Design review of a minibinder against a Terrabacteria peroxiredoxin

The target was a peroxiredoxin from the Terrabacteria group: MSDQSLHELPPDLPAPEDDGAADGLEGRAVPAIALESTTGEKVDLATAGQGTLVVYVYPRTGTPGQPLPPGWQQAPGAFGCTAENCAFRDHARQLAEVGARVLGVSAQPLGEQLEFAAREQMPYPLLNDSRLALAETLALPTFEIAGMRLYRRLTFVAHRGKIERVFYPVFPPDEHPRDVVAWLAERKLR

The starting design was a 64-residue minibinder: GYEDFSEEEIEAELERAKPRMSAEDQQSADFFFARYKAARRNGDEEEIRLLLQTLAGFFKQFGQ

Structure prediction before any mutation:
Amino acid sequence: MSDQSLHELPPDLPAPEDDGAADGLEGRAVPAIALESTTGEKVDLATAGQGTLVVYVYPRTGTPGQPLPPGWQQAPGAFGCTAENCAFRDHARQLAEVGARVLGVSAQPLGEQLEFAAREQMPYPLLNDSRLALAETLALPTFEIAGMRLYRRLTFVAHRGKIERVFYPVFPPDEHPRDVVAWLAERKLR
Amino acid sequence: GYEDFSEEEIEAELERAKPRMSAEDQQSADFFFARYKAARRNGDEEEIRLLLQTLAGFFKQFGQ
Repeated sequence: MSDQSLHELPPDLPAPEDDGAADGLEGRAVPAIALESTTGEKVDLATAGQGTLVVYVYPRTGTPGQPLPPGWQQAPGAFGCTAENCAFRDHARQLAEVGARVLGVSAQPLGEQLEFAAREQMPYPLLNDSRLALAETLALPTFEIAGMRLYRRLTFVAHRGKIERVFYPVFPPDEHPRDVVAWLAERKLR
Repeated sequence: GYEDFSEEEIEAELERAKPRMSAEDQQSADFFFARYKAARRNGDEEEIRLLLQTLAGFFKQFGQ
């Protein structure tokens, strides 16, 4: 798979359905879980969530020169991690202007995130949860494909240590960061 | 940083870090090191820079 085709969303991707898996998240405390990151520093989510924090959780970015797993484009919500990450990157300034820090989280192998962050010049840490600590603590939804257990695409916004808003399901992934920025801007006006 | 390391020094750092890696991360590290070696043979300076940054990330996470 070429680098360029990882950025492009195929037409007619299957939209994920709301299965209710995120219904209990709003109002919950951000867990005190420290995750390894692409910068080499551990990031404690509870500490980061004392301010306004956007945490987007994504299945797995593709790596140039490696094929996508069989069935990836047909699995609802699986395709689009490169597009989502790049769109959040491109909105990082607007997020900062509305007072939010942004972090991405994936259960994919850390080495894939290291290459992705280097290749796409990610200006903030991508966090590694290959141990699925967030799934255990927050009951975040997962799916299995090609022998991997990965997170379904979900974003939560934390403020003062509590989850204030959840976006789930997330679709389409490349337009989603704009929606998060818009929600935060509207909240700030109230 | 690692721009000054020889290919052999990069390989030695990688081998030192491997015991702390999962099997999946070891596989990724081997793949990225092979890409790094090919980039050096081809003189692909952008790819060399990318892969040195990637491998440095492995050393920071799994080294020492």

The site comprised a target helix running from Leu110 to Arg119, the preceding Pro109, and loops around Glu36 to Gly40 and Thr63 to Gln66. The binder met it with its second and third helices. All structures and outcomes here were computed, so every statement about binding is a prediction, not a measurement. Each round changed the template, the best design up to that point.

Round 1 made Ala23Pro, and predicted binding was stronger. Neither side chain held a steady contact with the target, so the interface offered no explanation. Proline often suits the first turn of a helix and may have steadied the start of helix 2. The substitution entered the template.

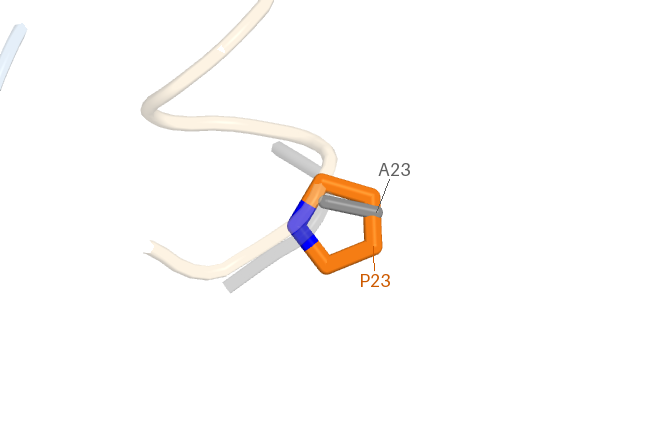
Ala23Pro, with no target residue near enough to draw; close-ups show old side chains in gray, new ones in orange and target residues in blue. These views use one predicted model apiece and draw its polar contacts as dashes; the text follows the consensus of the predictions, so the two can differ.

Round 2 combined Asp25Glu, Phe58Leu and Phe62Tyr, for a large predicted loss. In the template, Asp25 hydrogen-bonded to the target backbone at Leu110 and Gly111, Phe58 lay against target Gly111 and Leu114, and Phe62 met target Leu110. The variant could not be placed reliably, and no single substitution could be blamed.

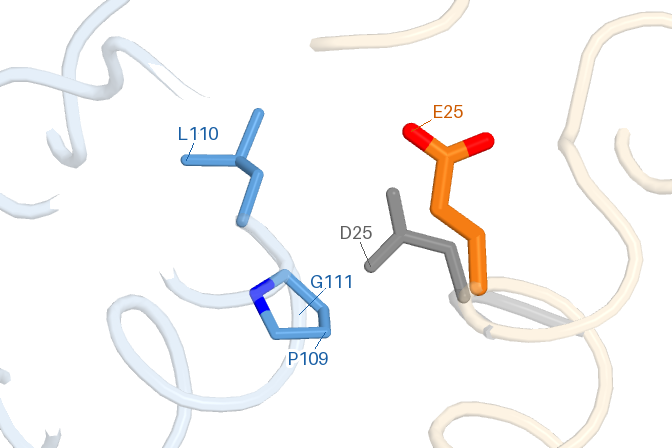
Asp25Glu overlaid on the template's pose, beside target Pro109, Leu110 and Gly111.

Round 3 tried Asp25Leu, Phe32Val and Phe58Pro, and scored far below the template. No dependable binding mode emerged. Leucine's side chain could not accept Asp25's hydrogen bonds, valine lacked Phe32's reach toward target Thr63 and Glu115, and proline risked distorting helix 3. Any of these could have contributed.

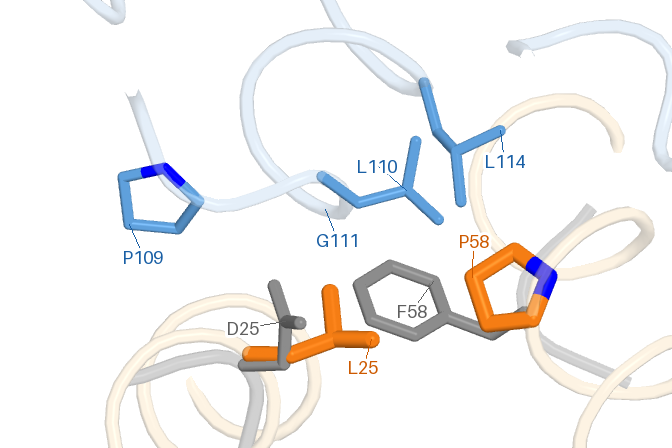
Asp25Leu and Phe58Pro overlaid on the template's pose, with target Pro109, Leu110, Gly111 and Leu114.

In round 4, Pro19Lys, Arg35Glu and Gln53Lys were computed to be strongly unfavorable, leaving the binder's placement uncertain. Pro19 had no steady target contact, Gln53 rested on target Ala118, and Arg35 formed a salt bridge with target Glu115. Turning that bridge into a pair of like charges was a plausible cause, though it was not tested alone.

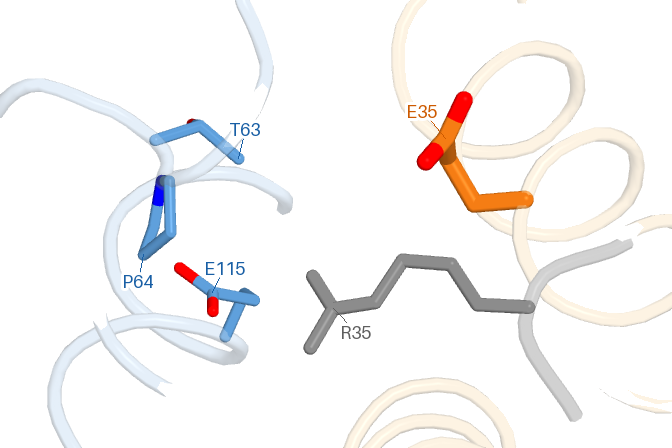
Arg35Glu with target Thr63, Pro64 and Glu115.

Round 5 brought together Asp25Leu, Ser28Lys and Thr54Lys, which were predicted to impair binding severely. The model found no convincing arrangement. Besides removing the carboxylate at 25, the set put long lysines where Ser28 had grazed target Glu112 and Thr54 had met target Glu115. Crowding may have outweighed any attraction to those acids.

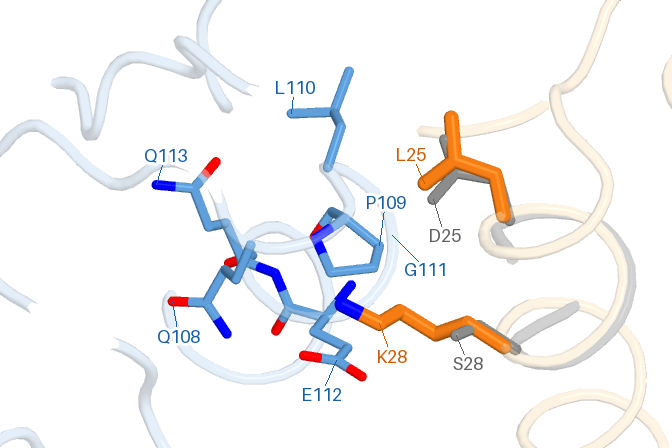
Asp25Leu and Ser28Lys overlaid on the template's pose, with target Gln108 through Gln113.

Round 6 made Phe58Trp alone, and predicted binding was much weaker. The ring moved from target Gly111 and Leu114 to Pro109, Gly111 and Glu112, and the whole binder shifted. New contacts appeared, including a hydrogen bond from binder Ser28 to target Glu112, but Asp25 lost its bonds to the target backbone. The indole was probably too bulky for the original fit.

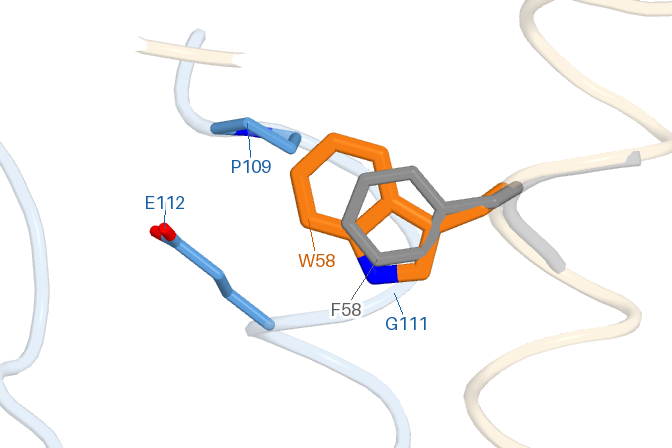
Phe58Trp with target Pro109, Gly111 and Glu112, the old binder overlaid on the new pose.

Phe32Tyr, in round 7, gave a large predicted loss and no trustworthy pose. Phe32 had sat against target Thr63 and Glu115. Since the only addition was a hydroxyl, the ring's tip probably lacked either room or a suitable polar partner.

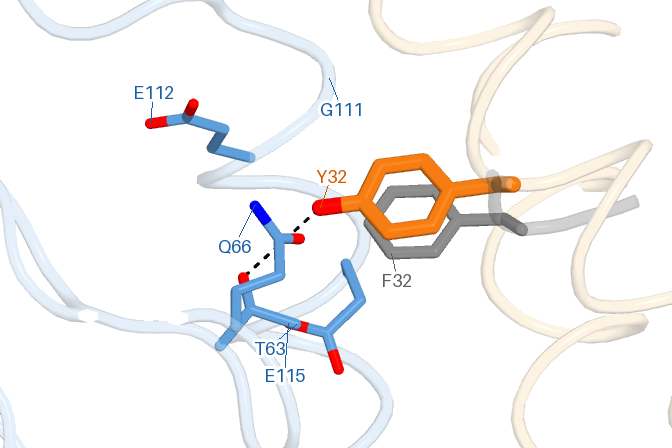
Phe32Tyr among target Thr63, Gln66, Gly111, Glu112 and Glu115.

Round 8 paired Thr54Val with Phe58Leu and scored above the template. Where Thr54 had met only target Glu115, valine also reached Gly111 and Leu114. Leu58 kept the phenylalanine's contacts and added target Leu110. Binder Asp25 and Ala-sized Ser28 settled against target Pro109, and Phe32 reached target Gly111. Meanwhile Asp25's bond to Gly111 was lost, along with Glu24's contact with target Pro109 and Gln53's with target Ala118. Aliphatic side chains seemed to suit the nonpolar patch around the target's glycine, though the credit could not be divided. Both were carried forward.

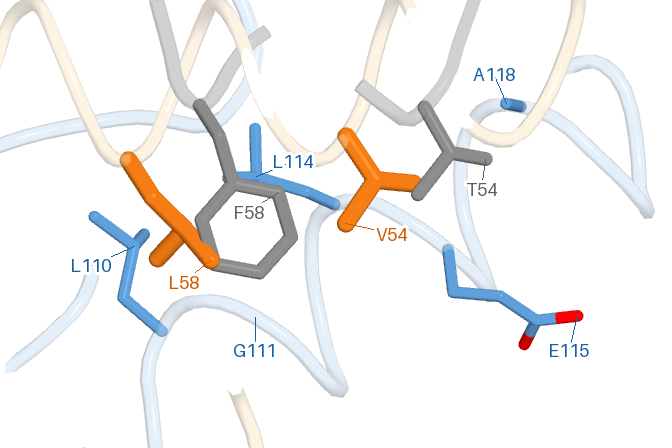
Thr54Val and Phe58Leu against target Leu110, Gly111, Leu114, Glu115 and Ala118.

With Asp25Glu and Gln27Arg in round 9, predicted binding became far weaker, and the complex was poorly defined. Asp25 had touched target Pro109 and bonded to the backbone of Leu110, while Gln27 had no steady partner. The longer acid may have fitted this template badly, but an effect of the arginine could not be excluded.

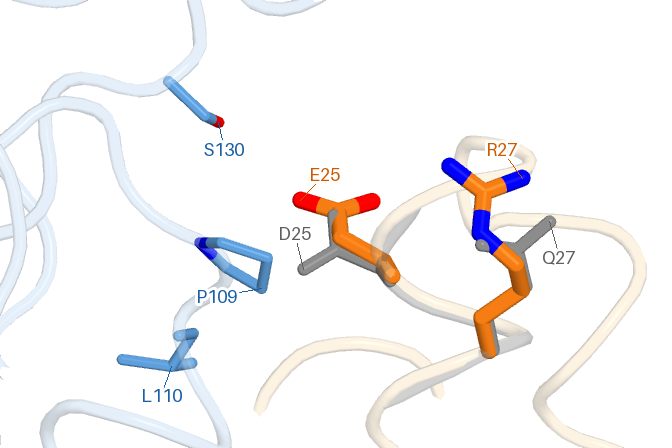
Asp25Glu and Gln27Arg overlaid on the template's pose, with target Pro109, Leu110 and Ser130.

Round 10 made Leu58Val, which was computed to be unfavorable. Leucine had covered target Leu110, Gly111 and Leu114, whereas valine only brushed the latter two. Binder Asp25 also lost its hold on target Pro109 and Leu110, and Lys60 its packing against target Gly40. Together with the tryptophan result, this suggested a size window at 58, with valine too short.

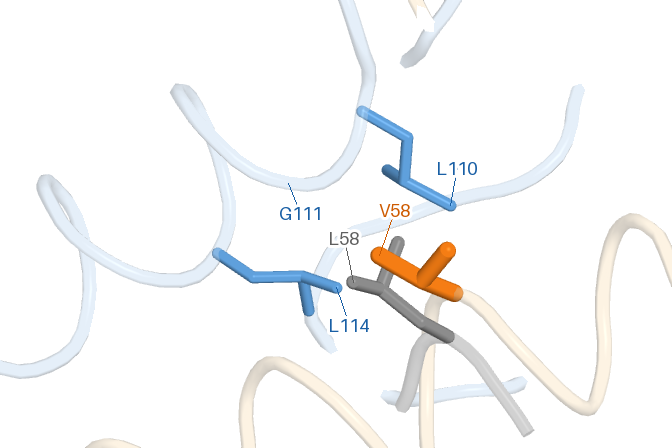
Leu58Val facing target Leu110, Gly111 and Leu114.

Round 11 combined Asp25Glu and Ser28Ala, scoring far below the template. Both original residues had leaned on target Pro109, with Asp25 also bonding to the Leu110 backbone. These were chemically modest changes, and with no reliable pose to inspect, the size of the drop went unexplained.

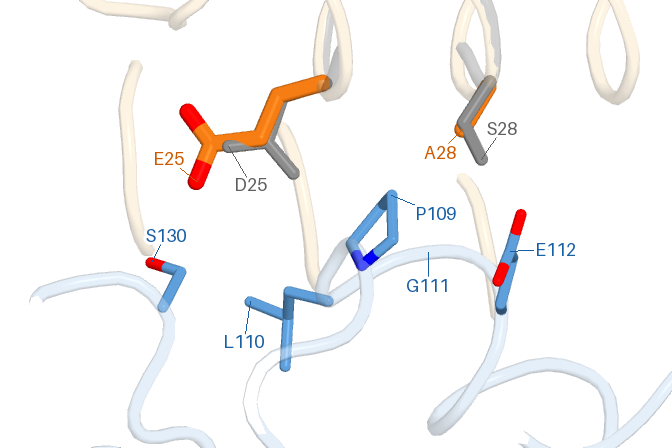
Asp25Glu and Ser28Ala overlaid on the template's pose, with target Pro109 through Glu112 and Ser130.

In round 12, Gly57Lys with Leu58Val produced a large predicted loss. Gly57 had scarcely reached target Leu114; lysine packed against it and hydrogen-bonded to the backbone of target Thr38. Val58 again made only glancing contact, while binder Asp25 and Ser28 came off target Pro109 and Leu50 came off target Ala118. The drop exceeded that for Leu58Val alone, suggesting that the lysine's new contacts cost more elsewhere than they returned.

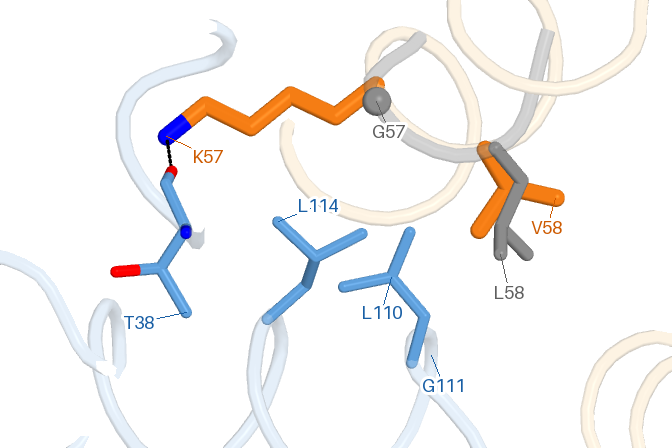
Gly57Lys and Leu58Val with target Thr38, Leu110, Gly111 and Leu114.

Round 13 made Phe31His and Phe32Val, which were predicted to impair binding. Phe31 had covered target Thr63, Gly65 and Gln66, but histidine just skimmed Gln66. Phe32 had spanned target Thr63, Gly111, Glu112 and Glu115, and valine kept no steady contact. The broad rings apparently filled space between the target's loop and helix that this smaller pair could not.

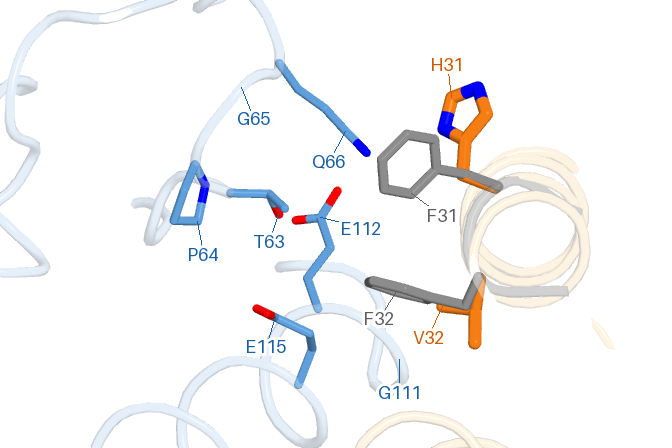
Phe31His and Phe32Val with target Thr63 through Gln66, Gly111, Glu112 and Glu115.

Leu50Asp, in round 14, was computed to be strongly unfavorable, and the binder had no well-supported position. Leu50 had packed against target Ala118 and Arg119. An acid near arginine might look attractive, but the result suggested that this spot relied on nonpolar contact with the alanine and the arginine's hydrocarbon stem.

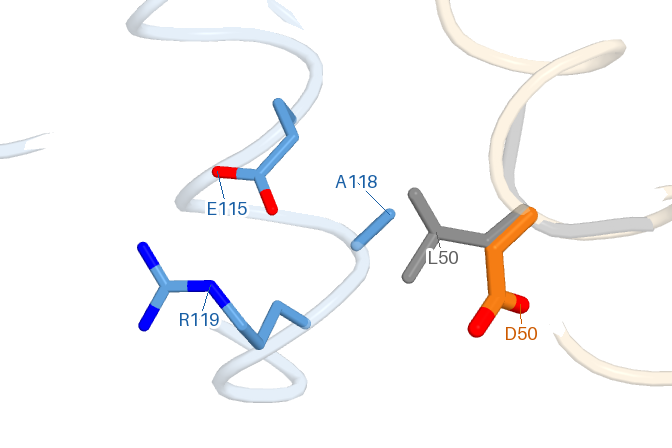
Leu50Asp overlaid on the template's pose, near target Glu115, Ala118 and Arg119.

Round 15 combined Asp25Glu, Ser28Ala and Gln61Val, for a predicted gain. Glu25 packed against target Pro109 and Leu110 and bonded to the backbone of both Leu110 and Gly111, restoring the bond lost in round 8. A carboxylate suits the start of a helix, where backbone NH groups lack partners. Ala28 stayed on target Pro109, and Val61, like the glutamine, touched target Glu36 and Leu110.

Only Gln61Val separated this variant from that of round 11, so valine made the difference in this background. Its unchanged partners did not show why, although a compact nonpolar group may have sat better against Leu110. All three substitutions joined the template.

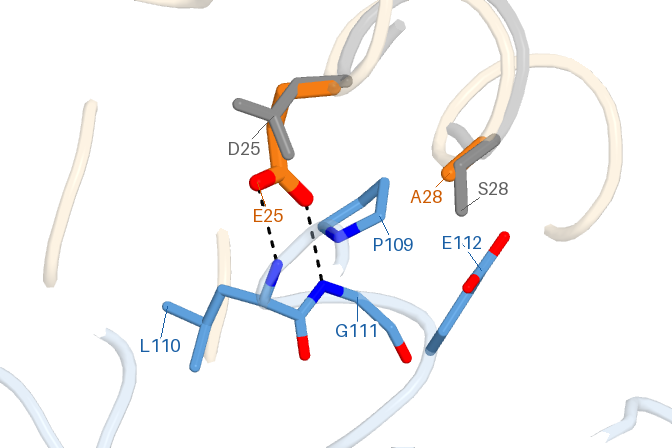
Asp25Glu and Ser28Ala beside target Pro109, Leu110, Gly111 and Glu112.

Round 16 tried Glu25Tyr, Phe32Lys and Gln53Gly, and predicted binding fell sharply, with no credible docking. The set removed the acid that bonded to the target backbone and replaced the well-packed ring at 32 with a flexible charge. Gln53 had only grazed target Ala118, but glycine could have loosened helix 3. These effects could not be separated.

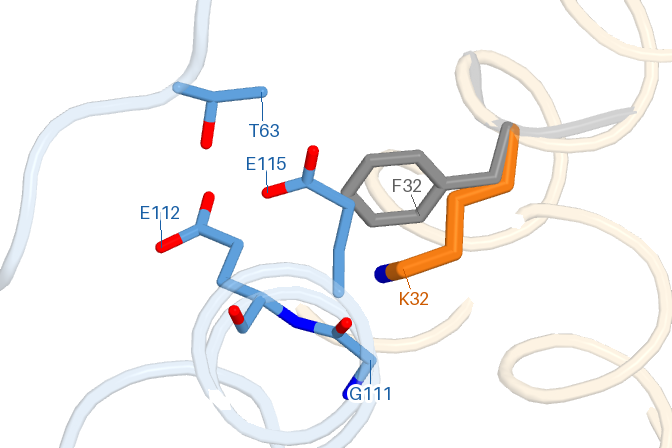
Phe32Lys overlaid on the template's pose, with target Thr63, Gly111, Glu112 and Glu115.

In round 17, Glu25Asn and Val61Lys scored far below the template. Neither new residue held a steady target contact, so the backbone bonds at 25 and the packing of 61 against target Glu36 and Leu110 disappeared. The binder shifted, taking Ala28 off target Pro109 and Leu58 off target Leu110. A shorter, neutral amide and a long cation probably suited this end of the target helix poorly, though neither was tested alone.

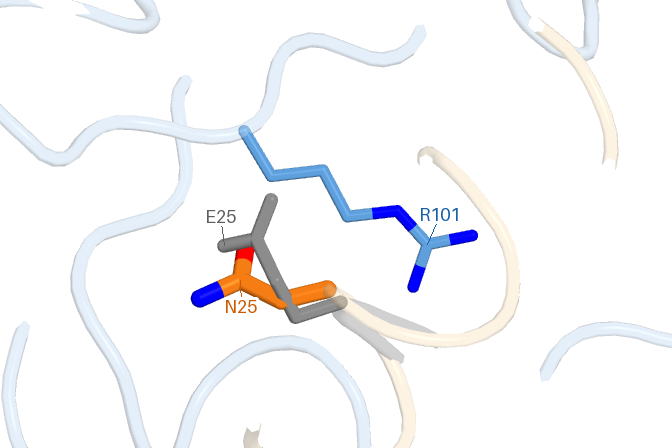
Glu25Asn with target Arg101, the old binder overlaid on the new pose.

The best design overall came from round 15: GYEDFSEEEIEAELERAKPRMSPEEQQAADFFFARYKAARRNGDEEEIRLLLQVLAGLFKVFGQ

It carried Ala23Pro, Asp25Glu, Ser28Ala, Thr54Val, Phe58Leu and Gln61Val. Its predicted binding was far stronger than that of the starting design, and its interface was modelled with confidence.

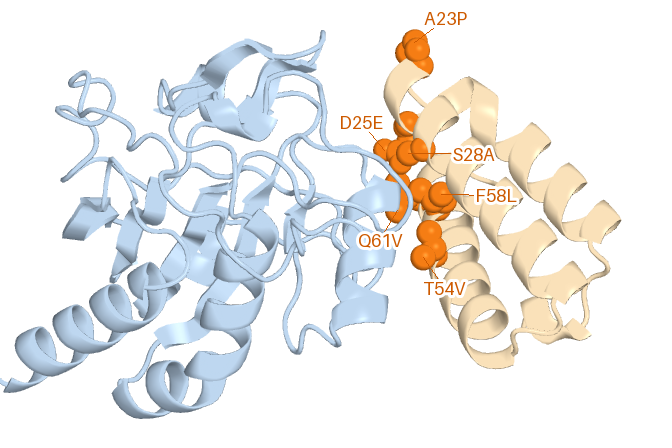
The final complex, with the target in pale blue, the binder in pale orange and side chains that differ from the start as orange spheres.

The predictions favored an acid at binder position 25, bonded to the target backbone at Leu110 and Gly111, with a small residue at 28 against target Pro109. Glutamate succeeded only alongside Ala28 and Val61, so those three were best treated as a set. Along the target helix, the preferred side chains were aliphatic: Val61 at Leu110, Leu58 across Leu110, Gly111 and Leu114, Val54 at Leu114 and Glu115, and Leu50 at Ala118 and Arg119. Binder Phe31 and Phe32 covered the target's Thr63 loop and the adjoining helix face, Arg35 paired with target Glu115, and Lys60 bonded to the backbone of target Gly40. Away from the interface, proline was preferred at 23.

The clearest things to avoid, by prediction, were tryptophan or valine at 58, tyrosine at 32 and aspartate at 50. Evidence from combined substitutions also argued against removing the acid at 25, shrinking the rings at 31 and 32, reversing the charge at 35, and placing lysine at 28, 32, 54, 57 or 61.